Edits to a minibinder against a fungal CENP-V/GFA domain protein

The target is a CENP-V/GFA domain-containing protein from Aspergillaceae, and the sequence shown may be a single domain of it.

Target sequence: MPYTGRCNCTSISITLPAQPERSVACHCLNCKKAGGGSFSINYFINQDDMTIEDPSQAMKIYHDPNTSSGNKIQRHFCSSCGSPLFTLSPKVPGKAYLKAALFDSVSKPESVFFGDKQEEWVSISTA

Starting binder, 69 residues: GPEPPYKPLSEEEFIGVADLAINEAARREGTLEEYKREILAFFRERMLDFEVSEKQLEQMARIAERRRQ

Modelled complex:
Amino acid sequence: MPYTGRCNCTSISITLPAQPERSVACHCLNCKKAGGGSFSINYFINQDDMTIEDPSQAMKIYHDPNTSSGNKIQRHFCSSCGSPLFTLSPKVPGKAYLKAALFDSVSKPESVFFGDKQEEWVSISTA
Amino acid sequence: GPEPPYKPLSEEEFIGVADLAINEAARREGTLEEYKREILAFFRERMLDFEVSEKQLEQMARIAERRRQ
């Protein structure tokens, strides 16, 4: 069954062939800042599995040099509403870190990374 | 000056590389310790400058075990 997510203003939709079985949660500071939440939930998927519909050409790329590694990562977002969409890194060519929050039903995380940075009032059940 | 032999990896990037390492380890049957060694080898083969903690390594190895089955 196709699995479709949208930015907040619905200008951009991203469709996968199916809902991924699992997601990844991350408590690192860059993830928190990028999404504005107390942690991130991403699907780590092949770029070729994403069908992106953006008739208004609202998607923009922030080329972020301010990672702890100094690598330039490419943060894709909706310029109309600010929703983060997905991130690309040169260290994982052909893959994307797709923001699971774009979708109404979000898969449970299989893994939680950097839990030492987890806020004490947050708990995450894993699959 | 000369560059270090390792390529830097951010915490955010790490989660994607970890997934690749887990899938590669899960291609073969193994003990938990064998999965840990294969995961570390994955990072070493790519010369990635990221210190994988024992907790992270244990977590990744157990995921490889589950994906295997």

The site spans the target's strands and loops, with a few helical residues. It includes the aromatics F44, Y97, F113 and F114, the basic R75, K91 and K117, the acidic E110, and a polar loop carrying S68, S69 and N71. The binder meets it mainly through its N-terminal loop, helix 1 and helix 3. All structures and binding outcomes here are computed, and none is measured. Each trial edits the parent, meaning the best design so far, initially the starting binder.

Trial 1. Introducing E13I/G16L/R67M greatly lowers predicted affinity, and no reliable pose emerges. In the parent, helix 1 residue E13 hydrogen-bonds to target S69, N71 and S89, G16 grazes target F44, V92 and Y97, and R67 in helix 3 forms a salt bridge with target E110. Isoleucine and methionine cannot supply those polar side-chain interactions, and leucine may crowd the surface. The edits are discarded.

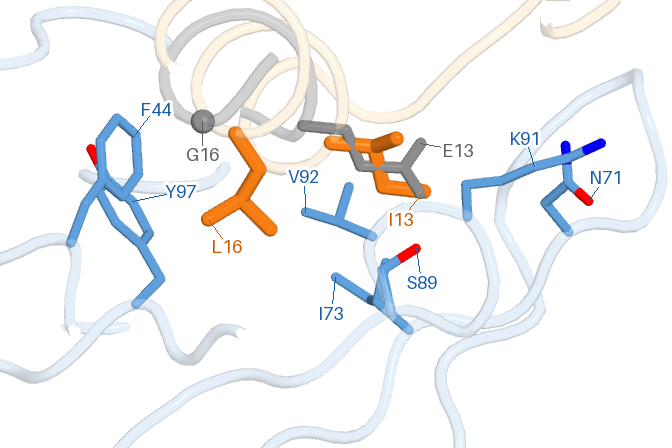
E13I and G16L near target F44, S89 and Y97, with old side chains gray, new ones orange and target residues blue. These views use one predicted model apiece and draw its polar contacts as dashes; the discussion ignores those that don't recur across predictions.

Trial 2. Relative to the parent, E13W/A18G is predicted to disfavor complex formation. The variant cannot be placed with confidence. Tryptophan puts a bulky ring where a carboxylate accepted hydrogen bonds, while glycine removes a light touch on target F113 and may loosen helix 1. Neither edit is kept.

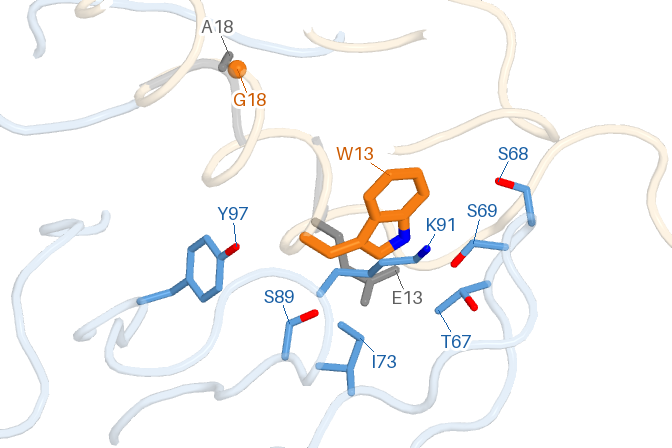
E13W and A18G, shown with target S69, I73, S89 and Y97.

Trial 3. L9R/E13F, compared with the parent, produces looser modelled binding, again with an uncertain pose. Binder loop residue L9 lies against target K91, which an arginine could repel, and phenylalanine lacks the hydrogen-bonding side chain of E13. The parent stays.

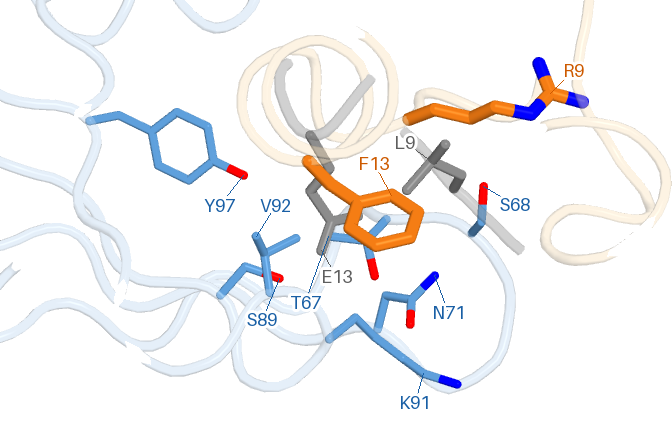
E13F and L9R, shown with target N71, S89, K91 and Y97.

Trial 4. Introducing E11Q/E12H/R67S lowers predicted affinity and leaves the pose unresolved. In the parent, binder E11, E12 and R67 form salt bridges with target K117, R75 and E110, respectively. The replacements are largely neutral, so lost charge pairing is a plausible cause, though no single edit can be blamed. All are dropped.

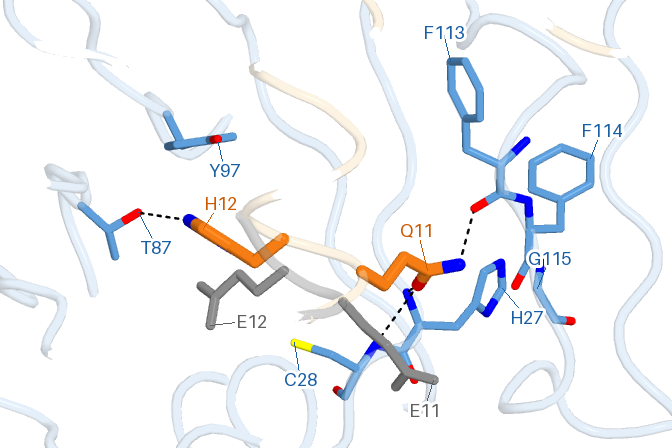
E12H and E11Q, shown with target C28, Y97 and F114.

Trial 5. Relative to the parent, P8L/G16A seems to disfavor the modelled complex, and no dependable pose is found. Binder P8 rests on target S69, with its backbone hydrogen-bonded to target N71. Leucine could relax this loop, or even a methyl group at binder position 16 could be too large for the space beside target F44 and Y97. The edits are set aside.

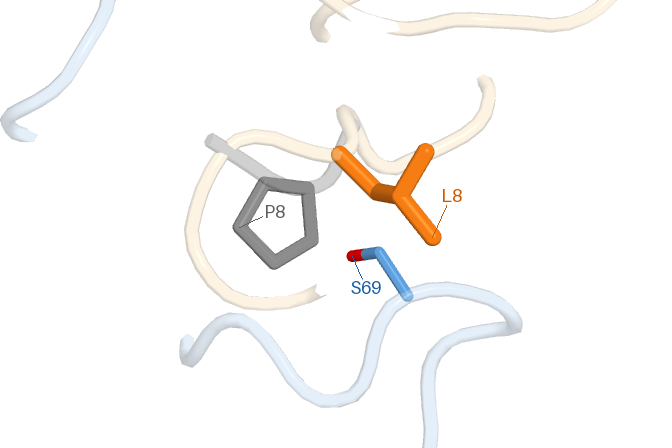
P8L beside target S69.

Trial 6. E11P/E12Y produces looser predicted binding than the parent. Binder P11 still touches target C28 and F114, but the salt bridge to K117 is gone. Binder Y12 gives up the bridge to target R75, while reaching I73, T87 and Y97 and hydrogen-bonding to K99. Next to it, binder E13 loses its hydrogen bonds to target S89 and Y97. The added packing apparently does not repay the lost polar contacts, and the parent is retained.

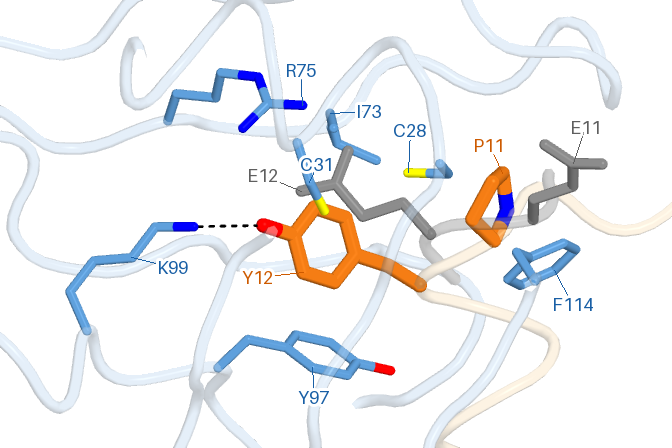
E12Y and E11P among target C28, C31, R75, Y97, K99 and F114.

Trial 7. Introducing I15P/Q56D raises predicted affinity. Binder I15 contacted target V24, C26, Y97 and F113, whereas the smaller proline keeps C26 and F113. In helix 3, Q56 only brushed target F114, and D56 now sits against F113. Binder E12 also gains contact with target N30, and binder L48 with target K91. Proline is often tolerated near the start of a helix and may seat this one better, but the two edits are not separated. This variant becomes the parent.

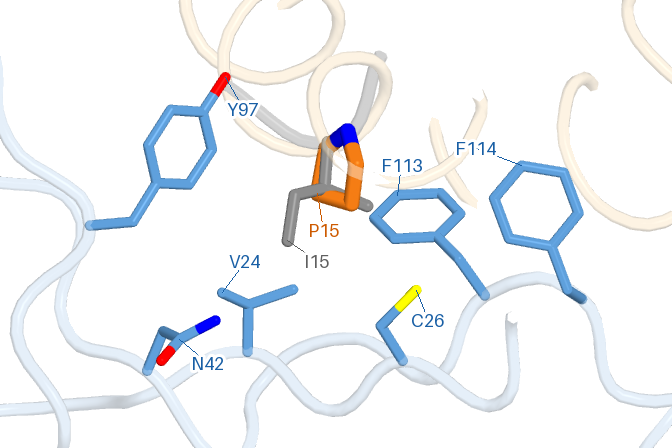
I15P among target V24, C26, Y97 and F113.

Trial 8. Relative to the parent, P5N/P8N/E65R is predicted to favor complex formation. Binder P5 had no stable contact, whereas N5 makes a backbone hydrogen bond to target K91. Binder N8 exchanges the proline's contacts with target S69, N71 and K91 for a hydrogen bond to S68. Position 65 in helix 3 has no lasting target contact before or after, and binder L48 leaves target K91. Replacing the prolines may let the loop fit this polar edge more closely. All three edits are carried into the new parent.

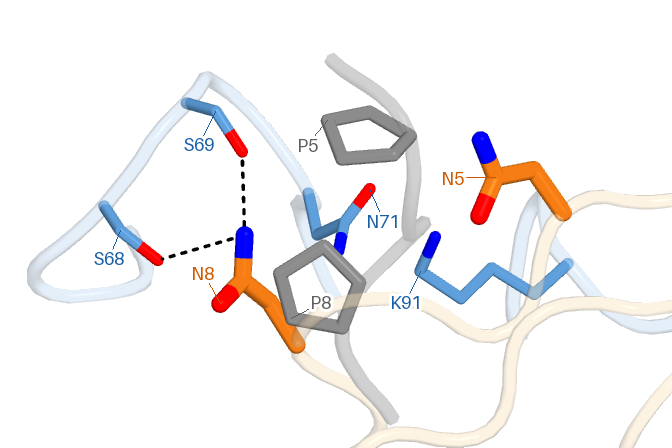
P8N and P5N beside target S68, S69, N71 and K91.

Trial 9. N8H/F14L/D56I, compared with the parent, produces looser predicted binding. Each new residue keeps its partners: H8 hydrogen-bonds to target S68, L14 touches target F113 and F114, and I56 touches F113. However, binder F50 and M60 lose contact with target F114 and F113, respectively, while binder P4 picks up target K91. Poorer packing around the aromatic pair may explain the decline. The edits are not kept.

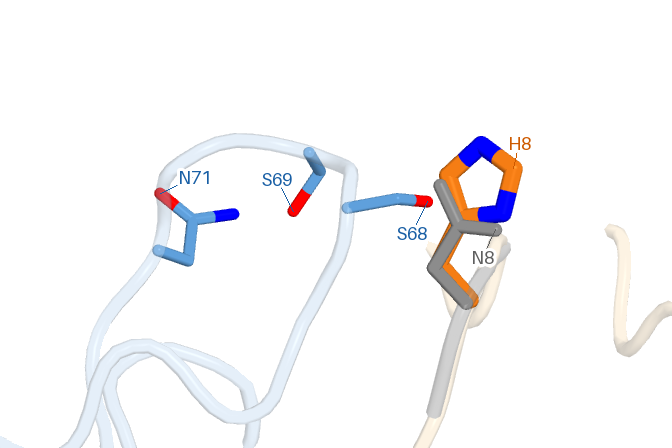
N8H beside target S68, S69 and N71.

Trial 10. Introducing K7V/N8P/D56Q sharply lowers predicted affinity. Binder V7 leans on target K91 without the backbone hydrogen bond that K7 made, and binder N5 loses its bond to the same lysine. P8 cannot reproduce the bond to target S68, and Q56 only skims target F113 and F114. The binder's loop appears to lose its polar anchoring, and the parent stands.

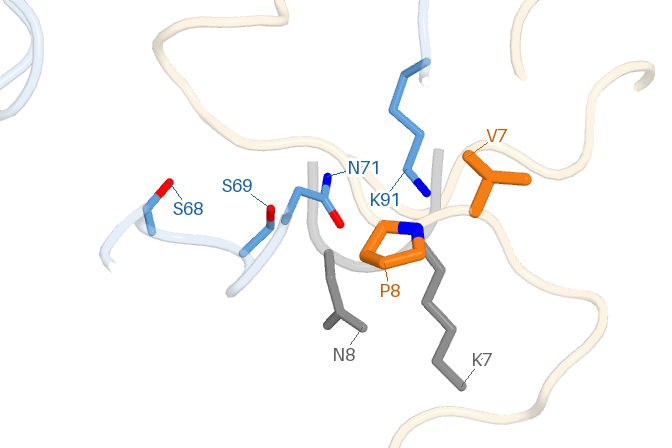
N8P and K7V beside target S68, S69, N71 and K91.

Trial 11. Relative to the parent, E13K/M60E seems to strongly disfavor the modelled complex, with no trustworthy pose. The parent's E13 lies against target I73, hydrogen-bonds to S89 and bonds through its backbone to Y97. Lysine reverses that charge, while M60E puts a carboxylate where a nonpolar helix 3 side chain covered target F113. Either could be costly, and both are discarded.

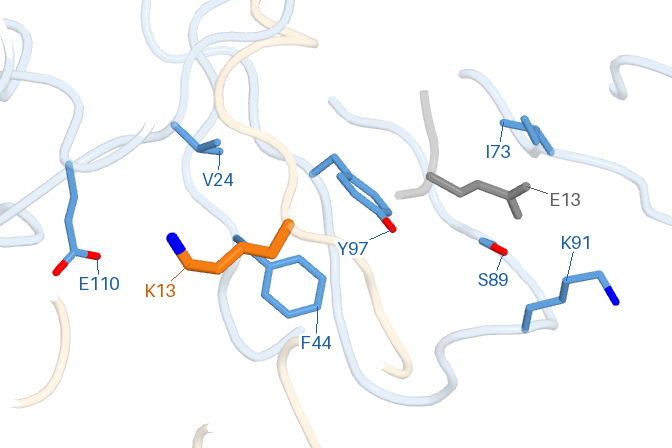
E13K with target I73, S89, K91 and Y97, the variant superposed on the earlier design's pose.

Trial 12. S10A/E12K/F50P produces much looser predicted binding than the parent, and placement is uncertain. Binder S10 only grazes target I73, but E12 pairs with target R75, which lysine would be expected to repel. Proline also removes the ring that binder loop residue F50 lays against target F114. The parent is unchanged.

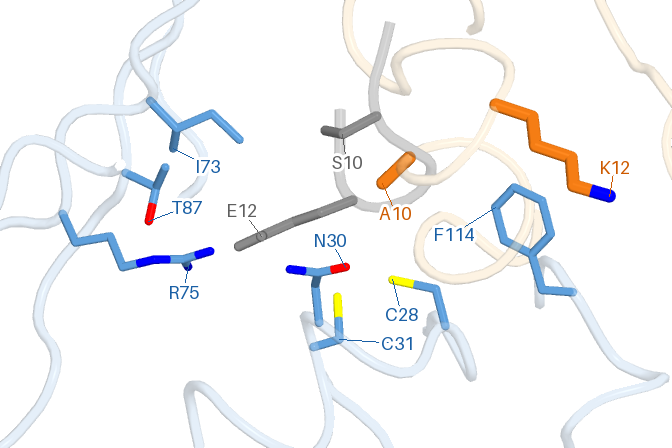
E12K and S10A with target N30, C31, I73 and R75, the variant superposed on the earlier design's pose.

Trial 13. Introducing A18G/R67K greatly lowers predicted affinity. Binder K67 preserves the salt bridge to target E110, but G18 loses the alanine's contact with target F113. Elsewhere, binder N5 releases target K91 and binder E12 leaves target N30, although binder E13 gains a hydrogen bond to target N71. Glycine may weaken both helix 1 and its packing, but these modest changes do not fully explain so large a drop. Neither edit is retained.

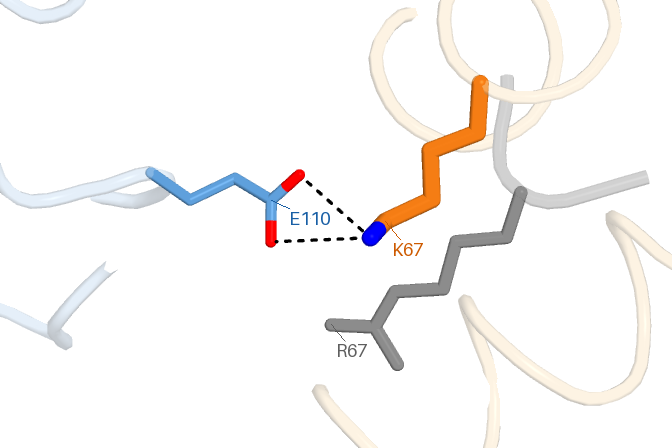
R67K beside target E110.

Trial 14. Relative to the parent, E13P/G16L is predicted to strongly disfavor complex formation, and no credible pose results. Proline removes the carboxylate that bonds to target S89 and constrains the backbone that bonds to target Y97. Leucine again adds bulk close to target F44 and Y97. The edits are dropped.

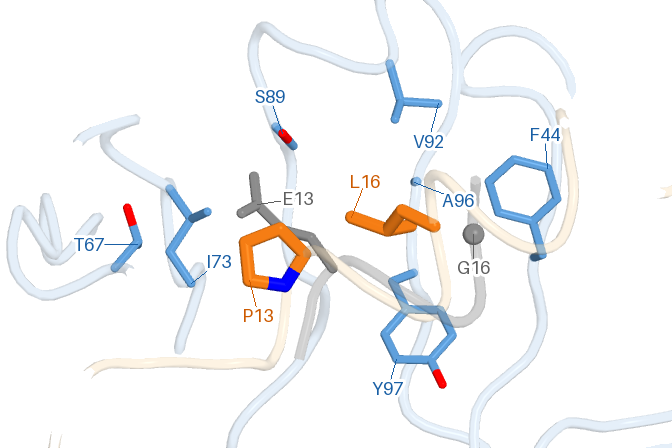
E13P and G16L among target F44, I73, S89 and Y97.

Trial 15. L9K/V17F/F50N, compared with the parent, produces far looser modelled binding. Binder K9 moves from target K91 to make backbone hydrogen bonds with S68 and S69, and its charge comes near the like-charged target K117. Binder N5 and K7 lose their bonds to target K91, and N50 gives up target F114. Binder F17, in helix 1, presses on target K91 and V92 where valine made only glancing contacts, and binder E12 gains a salt bridge to target K99. These gains apparently cannot offset the rearranged loop and lost aromatic contact, so the parent stays.

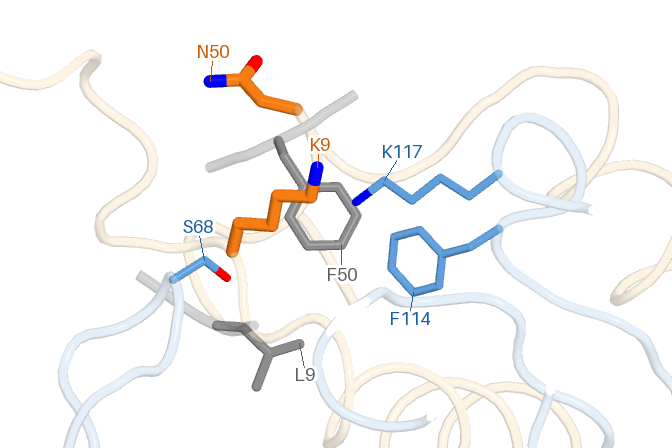
L9K and F50N with target S68, F114 and K117, the old binder superposed on the new pose.

Trial 16. Introducing N8Y/F14A/L20I markedly lowers predicted affinity. Binder Y8 loses the hydrogen bond to target S68 and only brushes S69 and N71. A14 still touches target F114 but no longer reaches F113, while I20 keeps the leucine's contact with target F44. The lost loop bond and the smaller side chain at 14 are the likelier causes. None of the edits is kept.

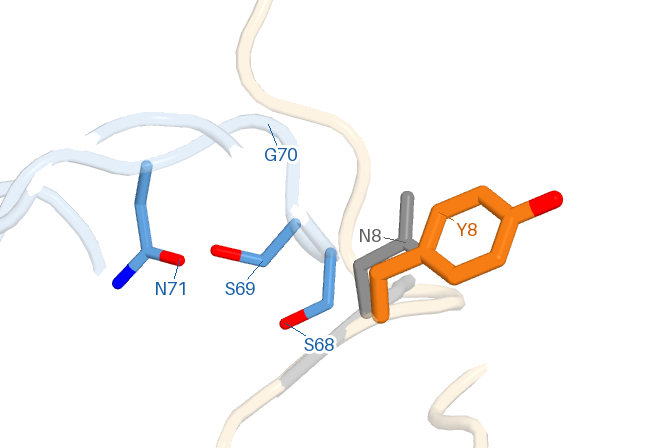
N8Y beside target S68, S69, G70 and N71.

Trial 17. Relative to the parent, N8P/D56Q seems to strongly disfavor the modelled complex. Both edits restore starting residues. Binder Q56 still contacts target F113, but P8 rests on target S69 instead of bonding to S68, and binder N5 again releases target K91. The large loss in trial 10 therefore does not require K7V. The contacts point toward position 8, though a role for 56 cannot be excluded. The parent is retained.

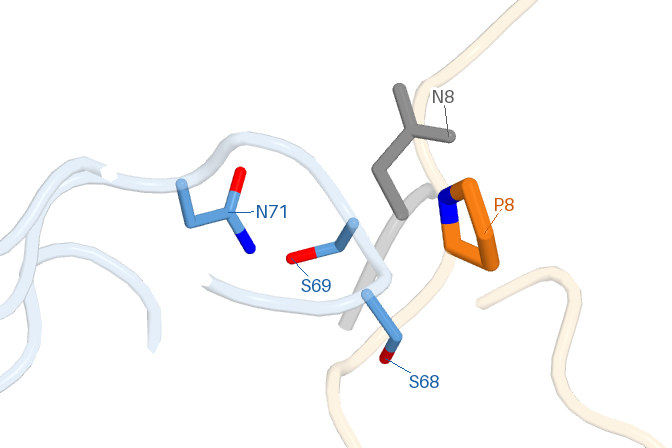
N8P beside target S68, S69 and N71.

Trial 18. E12Q/E13K produces much looser predicted binding than the parent, without a reliable pose. Glutamine neutralizes the partner of target R75, and lysine replaces the hydrogen-bond acceptor for target S89. An acidic stretch of helix 1 thus turns more positive against a basic surface, which probably works against association. The edits are discarded.

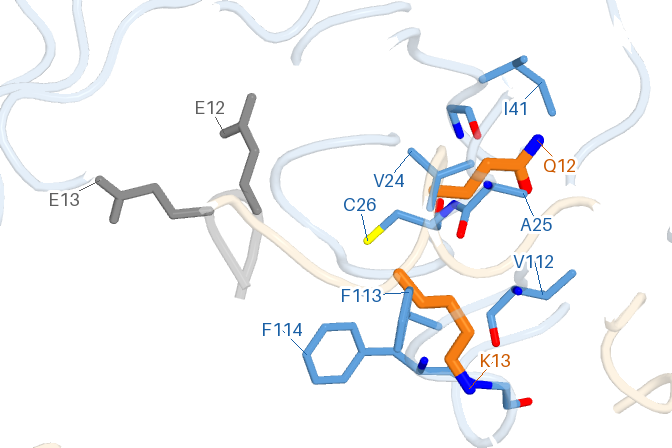
E12Q and E13K with target V24, C26, F113 and F114, the variant superposed on the earlier design's pose.

The best design overall is that of trial 8, carrying P5N/P8N/I15P/Q56D/E65R. It is predicted to bind far better than the starting binder, and its interface is modelled with confidence.

Final sequence: GPEPNYKNLSEEEFPGVADLAINEAARREGTLEEYKREILAFFRERMLDFEVSEKDLEQMARIARRRRQ

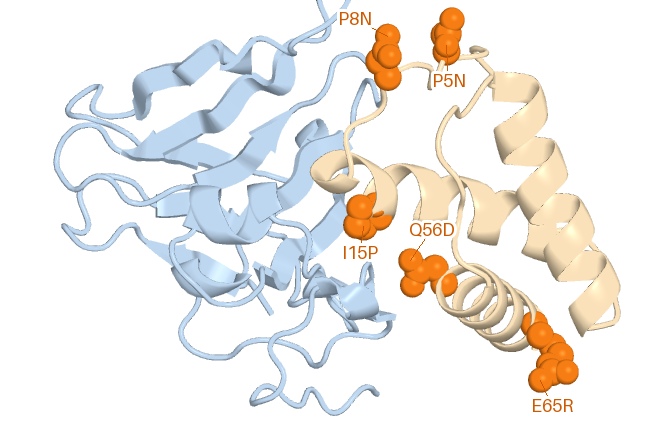
The whole final complex, with the target pale blue, the binder pale orange and side chains that differ from the start as orange spheres.

Because every trial combines edits, the preferences of individual positions are inferences. The predictions favor an acidic start to helix 1, with binder E11 paired to target K117, E12 to target R75, and E13 hydrogen-bonded to target S89 and Y97. Every variant replacing E13 or enlarging G16 lacks a reliable pose, so glutamate and glycine are the safer choices there. In the N-terminal loop, the predictions favor a small polar side chain at binder position 8 for target S68, backbone bonds from N5 and K7 to target K91, and a nonpolar residue at 9.

Around target F113 and F114, they favor aromatic rings at binder positions 14 and 50, compact P15 and A18, and methionine at 60, with D56 alongside. Binder D19 and L20 cover target F44, while on helix 3, Q59 bonds to the backbone of target V112 and R67 pairs with target E110. The changes to avoid, on these predictions, are removing or reversing the charges at binder positions 11 to 13, placing a positive charge at 9, using proline or tyrosine at 8, and shrinking the side chains that cover the target's aromatic pair from positions 14, 18 and 50.